# A minibinder against 7,8-dihydroneopterin aldolase

A tryptophan on a short helix is the most distinctive residue of this site on bacterial 7,8-dihydroneopterin aldolase, an enzyme of folate biosynthesis. The structures and binding effects described here all come from computational prediction, and none is an experimental result.

Target sequence: MDIVFIKQLQVDTVIGVYDWEKSILQRLLLDLTLTTDNQRAAATDDIGLTLDYAVIAEKVTALITAQPIELIETVAERVAQMLLTDFATSKVEVTVSKPGAVAQALTVGVHIVRSANDIRPPRRSV

Starting binder, 87 residues: MTKEEKFKALAEKLSDDDLADAEQIARRYIASGGTFRFKDESDRSNDLRAKLAAYAFKQGDKDLAETFAGESEARIKRLEELIEELQ

Structure prediction before any mutation:
Amino acid sequence: MDIVFIKQLQVDTVIGVYDWEKSILQRLLLDLTLTTDNQRAAATDDIGLTLDYAVIAEKVTALITAQPIELIETVAERVAQMLLTDFATSKVEVTVSKPGAVAQALTVGVHIVRSANDIRPPRRSV
Amino acid sequence: MTKEEKFKALAEKLSDDDLADAEQIARRYIASGGTFRFKDESDRSNDLRAKLAAYAFKQGDKDLAETFAGESEARIKRLEELIEELQ
């Protein structure tokens, strides 16, 4: 199985539990890995048969910035669920980093792995 | 009053909790490489700008104080209002 990945996607958003964090935009960095099969796309040189990382980045950014979120764990979970729902992938790995949150560390963060078996089915939109 | 006189006046009126919060926030700003921004021009955001500017000025960091305060008329007005409110 192949992957499509994005490293260090920068998202500036309201994040955190402290009252003062509600008044600032803080930078999150995301690493995303989506398991897929690229053989068909590569065989025909057809972008329509692979995951579009530009669309992934856009949708992830929009999801995170739509409203304030307190926990980076919640960010990671919602991103993973959206990716599994909206894209042709069977497994995602999501790392969300919050640089500067701990003064003696360059960054801190969470890493999760989710597969299609780990999500509830989305509500039918049609 | 000059901008620096306003910073000094506000700094003298900050509570211990305000100072502790300001220290934590300023440390986060520096650790992030100066990448966080204030969300908007609401009173909550402008209060935070003013308190951080006063804190940074009290610490002797005039450049950081100017960075937090900014130059917007609305931000300076909120600084003046906060000095009056924190009798």
């Amino acid at each position: 199985m192949d992957i499509v990945f994005i490293k260090q996607l920068q998202v500036d958003t309201v994040i955190g539990v402290y009252d003062w964090e509600k008044s600032i935009l803080q930078r999150l960095l995301l690493d995303l890995t989506l398991t897929t099969d690229n053989q068909r796309a590569a065989a025909t040189d057809d972008i329509g048969l692979t995951l579009d990382y530009a669309v992934i980045a856009e949708k992830v950014t929009a999801l995170i910035t739509a409203q304030p979120i307190e926990l980076i764990e919640t960010v990671a979970e919602r991103v993973a669920q959206m990716l599994l729902t909206d894209f042709a992938t069977s497994k995602v790995e999501v790392t969300v980093s919050k640089p500067g949150a701990v003064a003696q560390a360059l960054t801190v963060g969470v890493h999760i792995v989710r597969s299609a078996n780990d999500i509830r089915p989305p509500r039918r939109s049609v | 009053m000059t901008k620096e006189e306003k910073f000094k006046a506000l700094a003298e009126k900050l509570s211990d909790d305000d100072l502790a919060d300001a220290e934590q926030i300023a440390r986060r700003y520096i650790a992030s490489g100066g990448t966080f921004r204030f969300k908007d021009e609401s009173d909550r955001s402008n209060d935070l700008r003013a308190k951080l500017a006063a804190y940074a000025f009290k610490q002797g960091d005039k450049d950081l104080a100017e960075t937090f305060a900014g130059e917007s008329e609305a931000r300076i007005k909120r600084l003046e209002e906060l000095i009056e409110e924190l009798q």

The binder's second helix gathers D21, Q24, I25 and R28 around that tryptophan, target W20. Binder R37, in a strand, and K39, in the following loop, make backbone hydrogen bonds with target L25 and S23, while the third helix reaches target D19. Every mutation is in the binder, and each design is compared with the parent sequence, meaning the best one so far.

## K39->E

The K39->E design is predicted to bind more weakly than the start. Glutamate keeps the backbone hydrogen bond to target S23 but loses lysine's contacts with target V14 and I24. Lysine's longer hydrocarbon stem probably suits these nonpolar neighbours better.

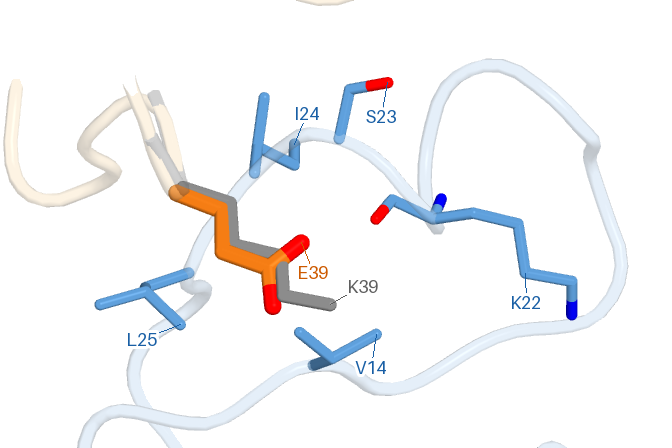
K39->E, with the old side chain in gray, the new one in orange, and target residues including V14, S23 and I24 in blue. These views use one predicted model apiece and draw its polar contacts as dashes; a bond that most other predictions lack is treated as absent in the text.

## R28->Y

R28->Y, in the second helix, is superior by the score and becomes the parent sequence. Tyrosine still touches target W20, G100 and A101 and hydrogen-bonds to target Q26. It gives up a salt bridge with target E21, but added packing against Q26 and the removal of a positive charge near target K98 may outweigh that.

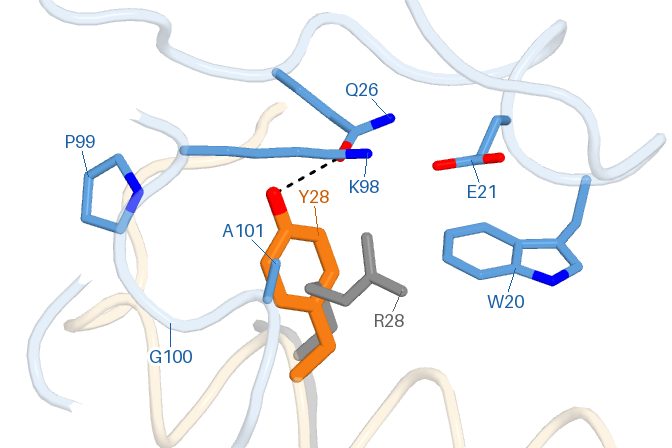
R28->Y among target W20, E21, Q26 and K98.

## I25->Y

With I25->Y, the binder is predicted to bind far more tightly, and the mutation is carried forward. Isoleucine at this second-helix position reaches only target W20, whereas tyrosine spans target W20 and I24, plausibly burying more hydrophobic surface. The gain comes even though binder Y28 loses its contacts with target Q26 and G100.

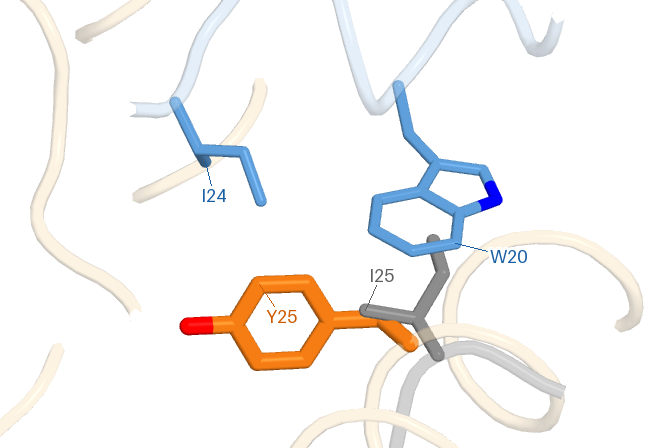
I25->Y beside target W20 and I24.

## S32->T

S32->T is far inferior by the score and is dropped. Either side chain only grazes target P99 and G100 from the second helix. Threonine's branch may sit poorly in the helix, and several other contacts shift, but these do not explain so large a loss.

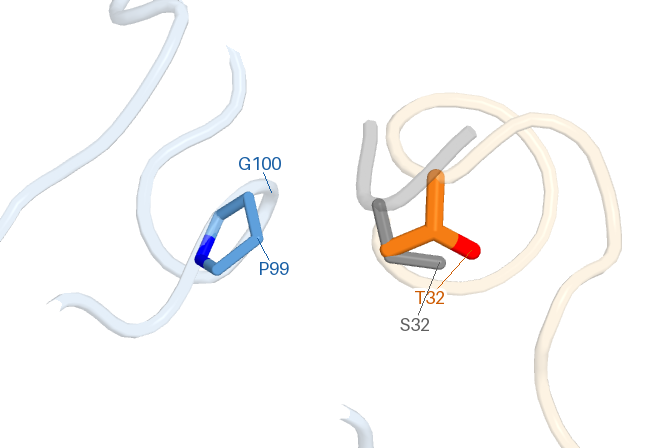
S32->T near target P99 and G100.

## F36->Y/S45->Q

The pair F36->Y/S45->Q is predicted to bind much more weakly. In the parent sequence, F36 on the strand lies against target W20, I24 and Q26, and S45 in the third helix hydrogen-bonds to the backbone of target S23. The mutant cannot be placed reliably on the target, so its contacts are unknown, and either mutation could be responsible.

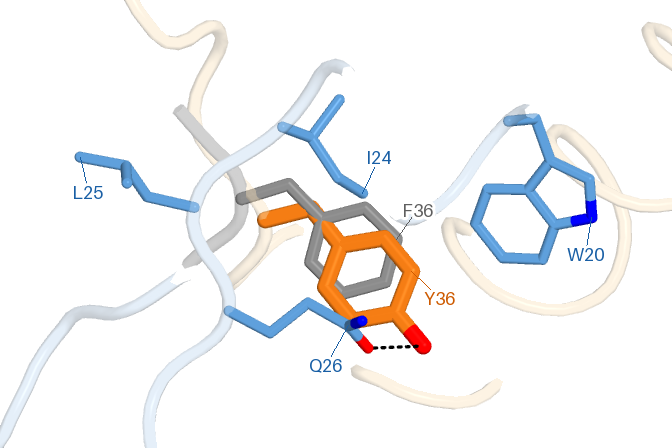
The site of F36->Y, with target W20, I24 and Q26.

## R37->Q

R37->Q leaves the score about level, so the parent sequence stands. Glutamine removes a like charge near target R27 and adds a hydrogen bond to target D12, with no evident benefit. The backbone pairing with target L25 persists and may be what matters here.

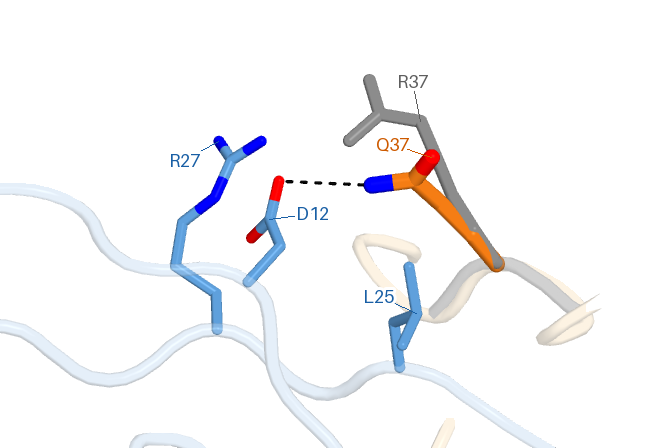
R37->Q alongside target D12, L25 and R27.

## Q24->F

Predicted binding is much weaker with Q24->F. The binder's glutamine touches target Y18 and W20 and hydrogen-bonds to the latter, while phenylalanine retains only the W20 packing. Binder F36 also loses touch with W20. A polar partner apparently serves this side of the tryptophan better than another ring.

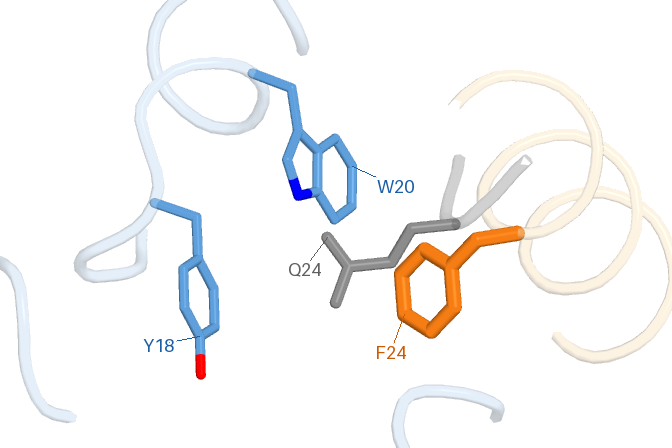
Q24->F next to target Y18 and W20.

## L48->R

By the score, L48->R is far inferior. Leucine in the third helix rests against target W20 and S23, and arginine trades that packing for a hydrogen bond to S23. The likely cost is a charged group replacing nonpolar cover beside the tryptophan.

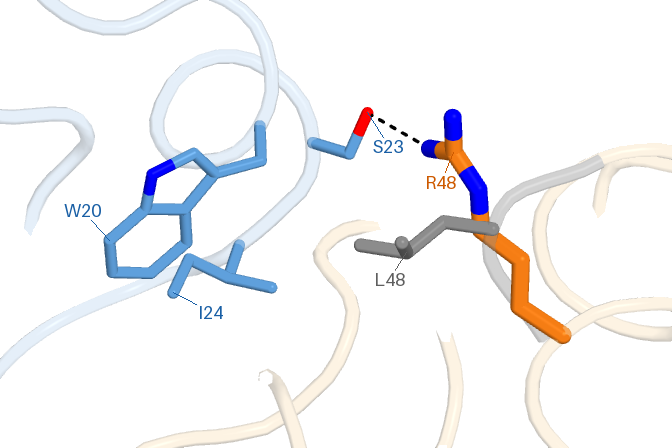
L48->R with target W20, S23 and I24.

## K39->E with Y25 and Y28 present

On the current parent sequence, K39->E is predicted to bind far more weakly. Lysine here runs along target V14, S23, I24 and L25. Glutamate holds only L25, and this time the backbone hydrogen bond to S23 goes too, which may explain the heavier penalty.

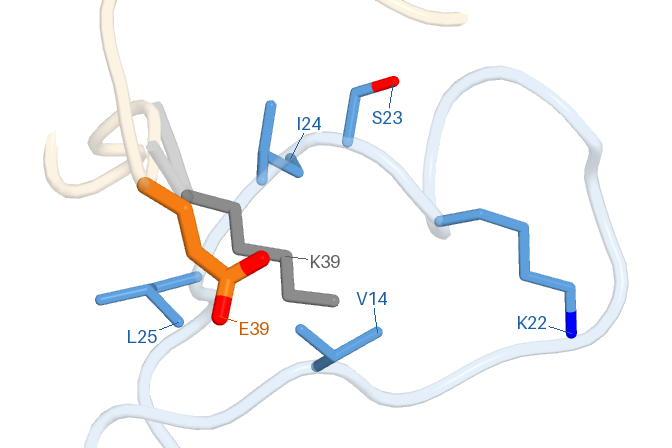
K39->E beside target V14, S23, I24 and L25.

## Y28->R/S45->T

Together, Y28->R/S45->T are superior by the score and define the new parent sequence. Arginine gives up tyrosine's contacts with target Y18 and A103 but recovers the salt bridge to target E21 and the hydrogen bond to target Q26. Threonine leans on target S23, where serine makes a hydrogen bond. Since tyrosine is preferred at 28 in the starting background, either T45 supplies the gain or the altered surroundings now favor arginine; this design cannot tell us which.

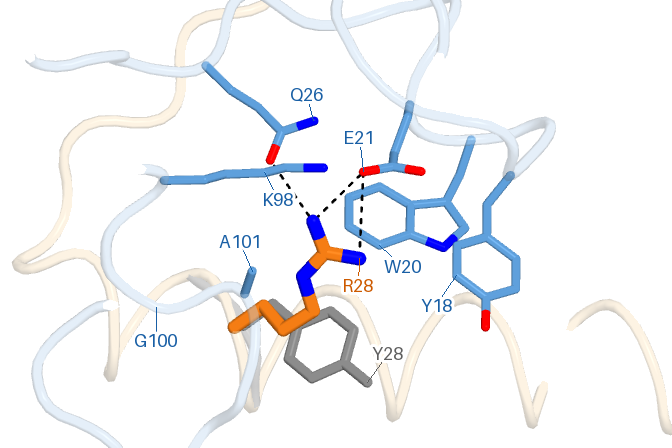
Y28->R among target Y18, W20, E21 and Q26.

## R37->G

R37->G makes little difference to predicted binding and is not kept. The backbone hydrogen bond to target L25 survives with no side chain at all, which suggests that this position works through its main chain.

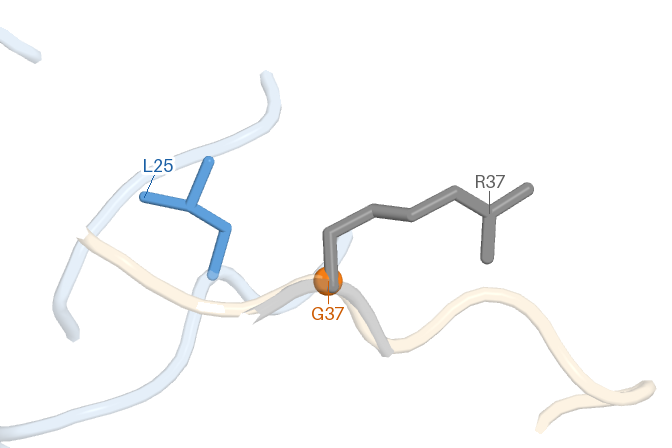
R37->G opposite target L25.

## R44->E

The charge reversal R44->E scores about the same, and the parent sequence is retained. Arginine in the third helix forms a salt bridge with target D19 and touches target K22, whereas glutamate merely brushes target S23. That bridge seems to be worth little, as is common for surface ion pairs.

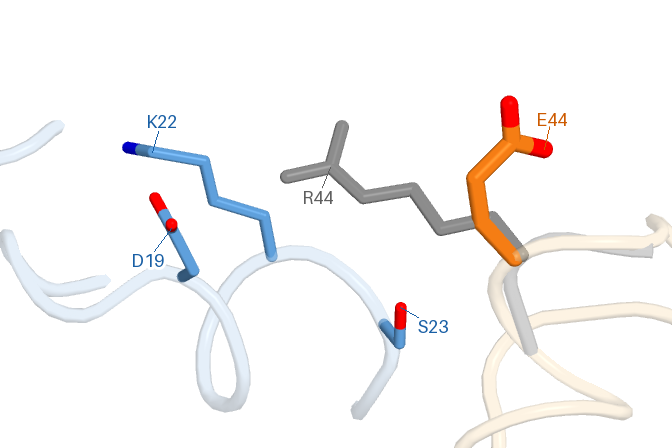
R44->E near target D19, K22 and S23.

## A31->S

Predicted binding is essentially unchanged by A31->S, which is set aside. Alanine in the second helix meets target G100 and A103. Serine adds a hydrogen bond to the G100 backbone but loses A103, and binder R28 loses target A101, so the effects may cancel.

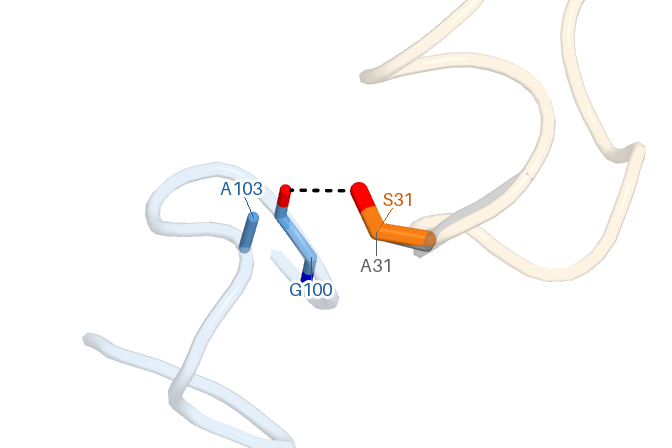
A31->S by target G100 and A103.

## Y25->I/T35->D

Y25->I/T35->D is far inferior by the score. Isoleucine keeps target W20 but no longer reaches target I24, while aspartate in the binder's loop adds a salt bridge to threonine's contact with target R27. The earlier single mutation at 25 points to the missing tyrosine as the cause, though the effect of D35 alone is unknown.

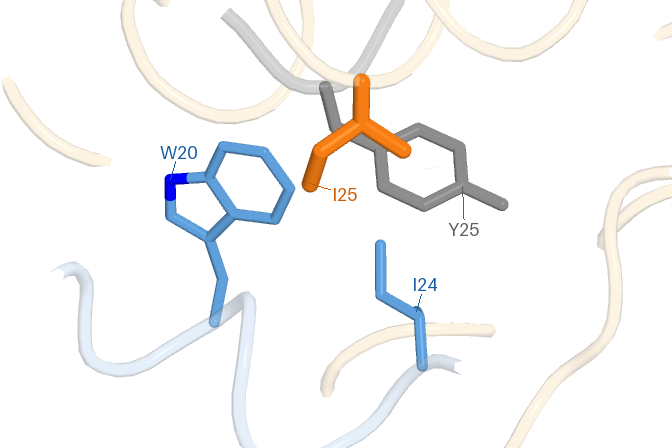
Y25->I with target W20 and I24.

## L48->Y

The L48->Y design is expected to bind more weakly. Tyrosine keeps leucine's contacts with target W20 and S23 and adds target I24, but binder T45 comes away from S23. The larger ring may crowd this corner, although the contacts give no clear explanation.

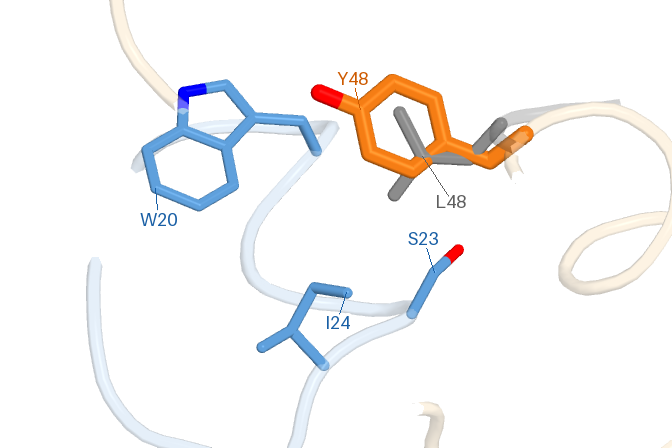
L48->Y beside target W20, S23 and I24.

## F36->H/K39->F

With F36->H/K39->F, predicted binding is far weaker. The smaller, more polar histidine keeps target I24 and Q26 but loses target W20. Phenylalanine at 39 preserves lysine's contacts and adds target L25. That makes position 36 the likelier culprit, but neither mutation is tested alone.

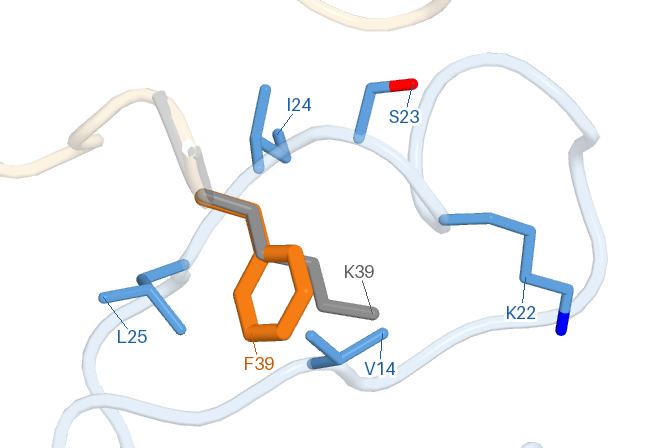
K39->F along target V14, S23, I24 and L25.

## R37->A

R37->A is on a par with the parent sequence by the score and does not replace it. Alanine, like arginine, pairs with target L25 through the backbone, so the long charged side chain again looks dispensable.

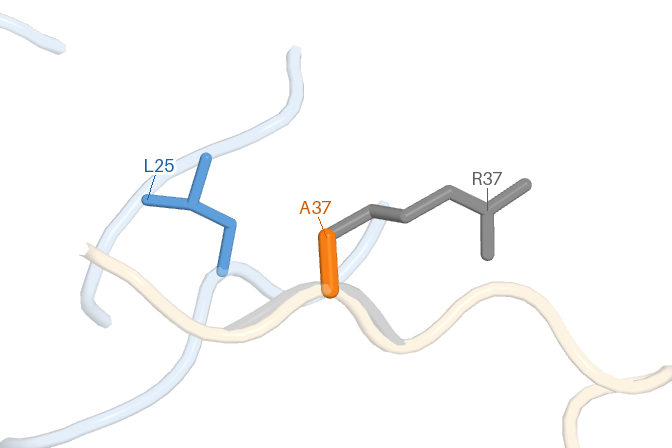
R37->A across from target L25.

## R37->V

R37->V is predicted to bind about as tightly as the parent sequence, which stays. Valine generally suits strands, but here it makes the same backbone hydrogen bond to target L25 and adds no contact.

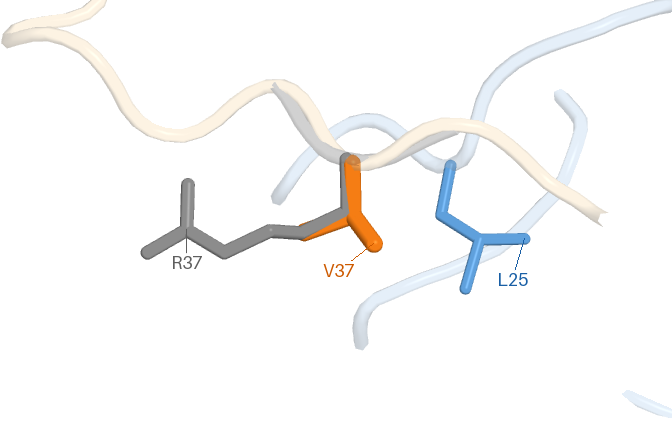
R37->V next to target L25.

## R28->W/F38->S

R28->W/F38->S is greatly inferior by the score. It removes both the arginine that bonds to target E21 and Q26 and the strand phenylalanine that covers target I24. No dependable bound arrangement emerges, so the new contacts cannot be read or the loss assigned to one mutation.

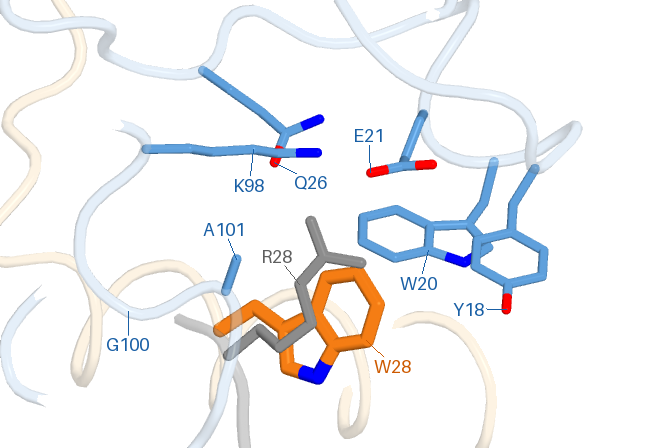
The site of R28->W, with target W20, E21, Q26 and K98.

## What this target wants from a binder

The best design overall carries I25->Y/S45->T, with position 28 back at arginine. It is predicted to bind far more tightly than the start, and its interface is modelled with confidence.

Final sequence: MTKEEKFKALAEKLSDDDLADAEQYARRYIASGGTFRFKDESDRTNDLRAKLAAYAFKQGDKDLAETFAGESEARIKRLEELIEELQ

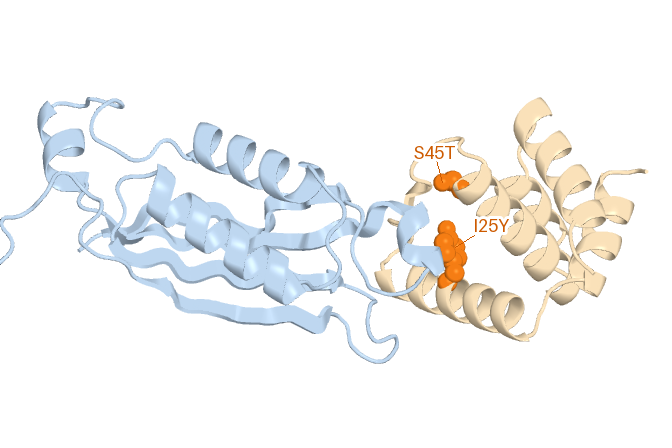
The whole final complex, with the target in pale blue, the binder in pale orange, and the side chains from I25->Y/S45->T as orange spheres.

The predictions favor a close, largely nonpolar fit around target W20 and I24. On the binder, that means a tyrosine at 25 spanning both, a hydrogen-bonding glutamine at 24, and leucine rather than arginine or tyrosine at 48. Binder F36 and F38 complete this surface, although they are changed only in pairs with other positions. Along the target's S23 to L25 segment, backbone pairing appears central: binder position 37 accepts every replacement tried, while 39 prefers lysine to glutamate. Arginine and tyrosine can each serve at binder position 28, with arginine plus threonine at 45 the best combination seen.

The predictions argue against phenylalanine at binder position 24, threonine at 32, glutamate at 39, and positive charge or extra bulk at 48. They give little reward for added hydrogen bonds from 31 or 37, or for the salt bridge from 44, so preserving the packing around the target's tryptophan comes first.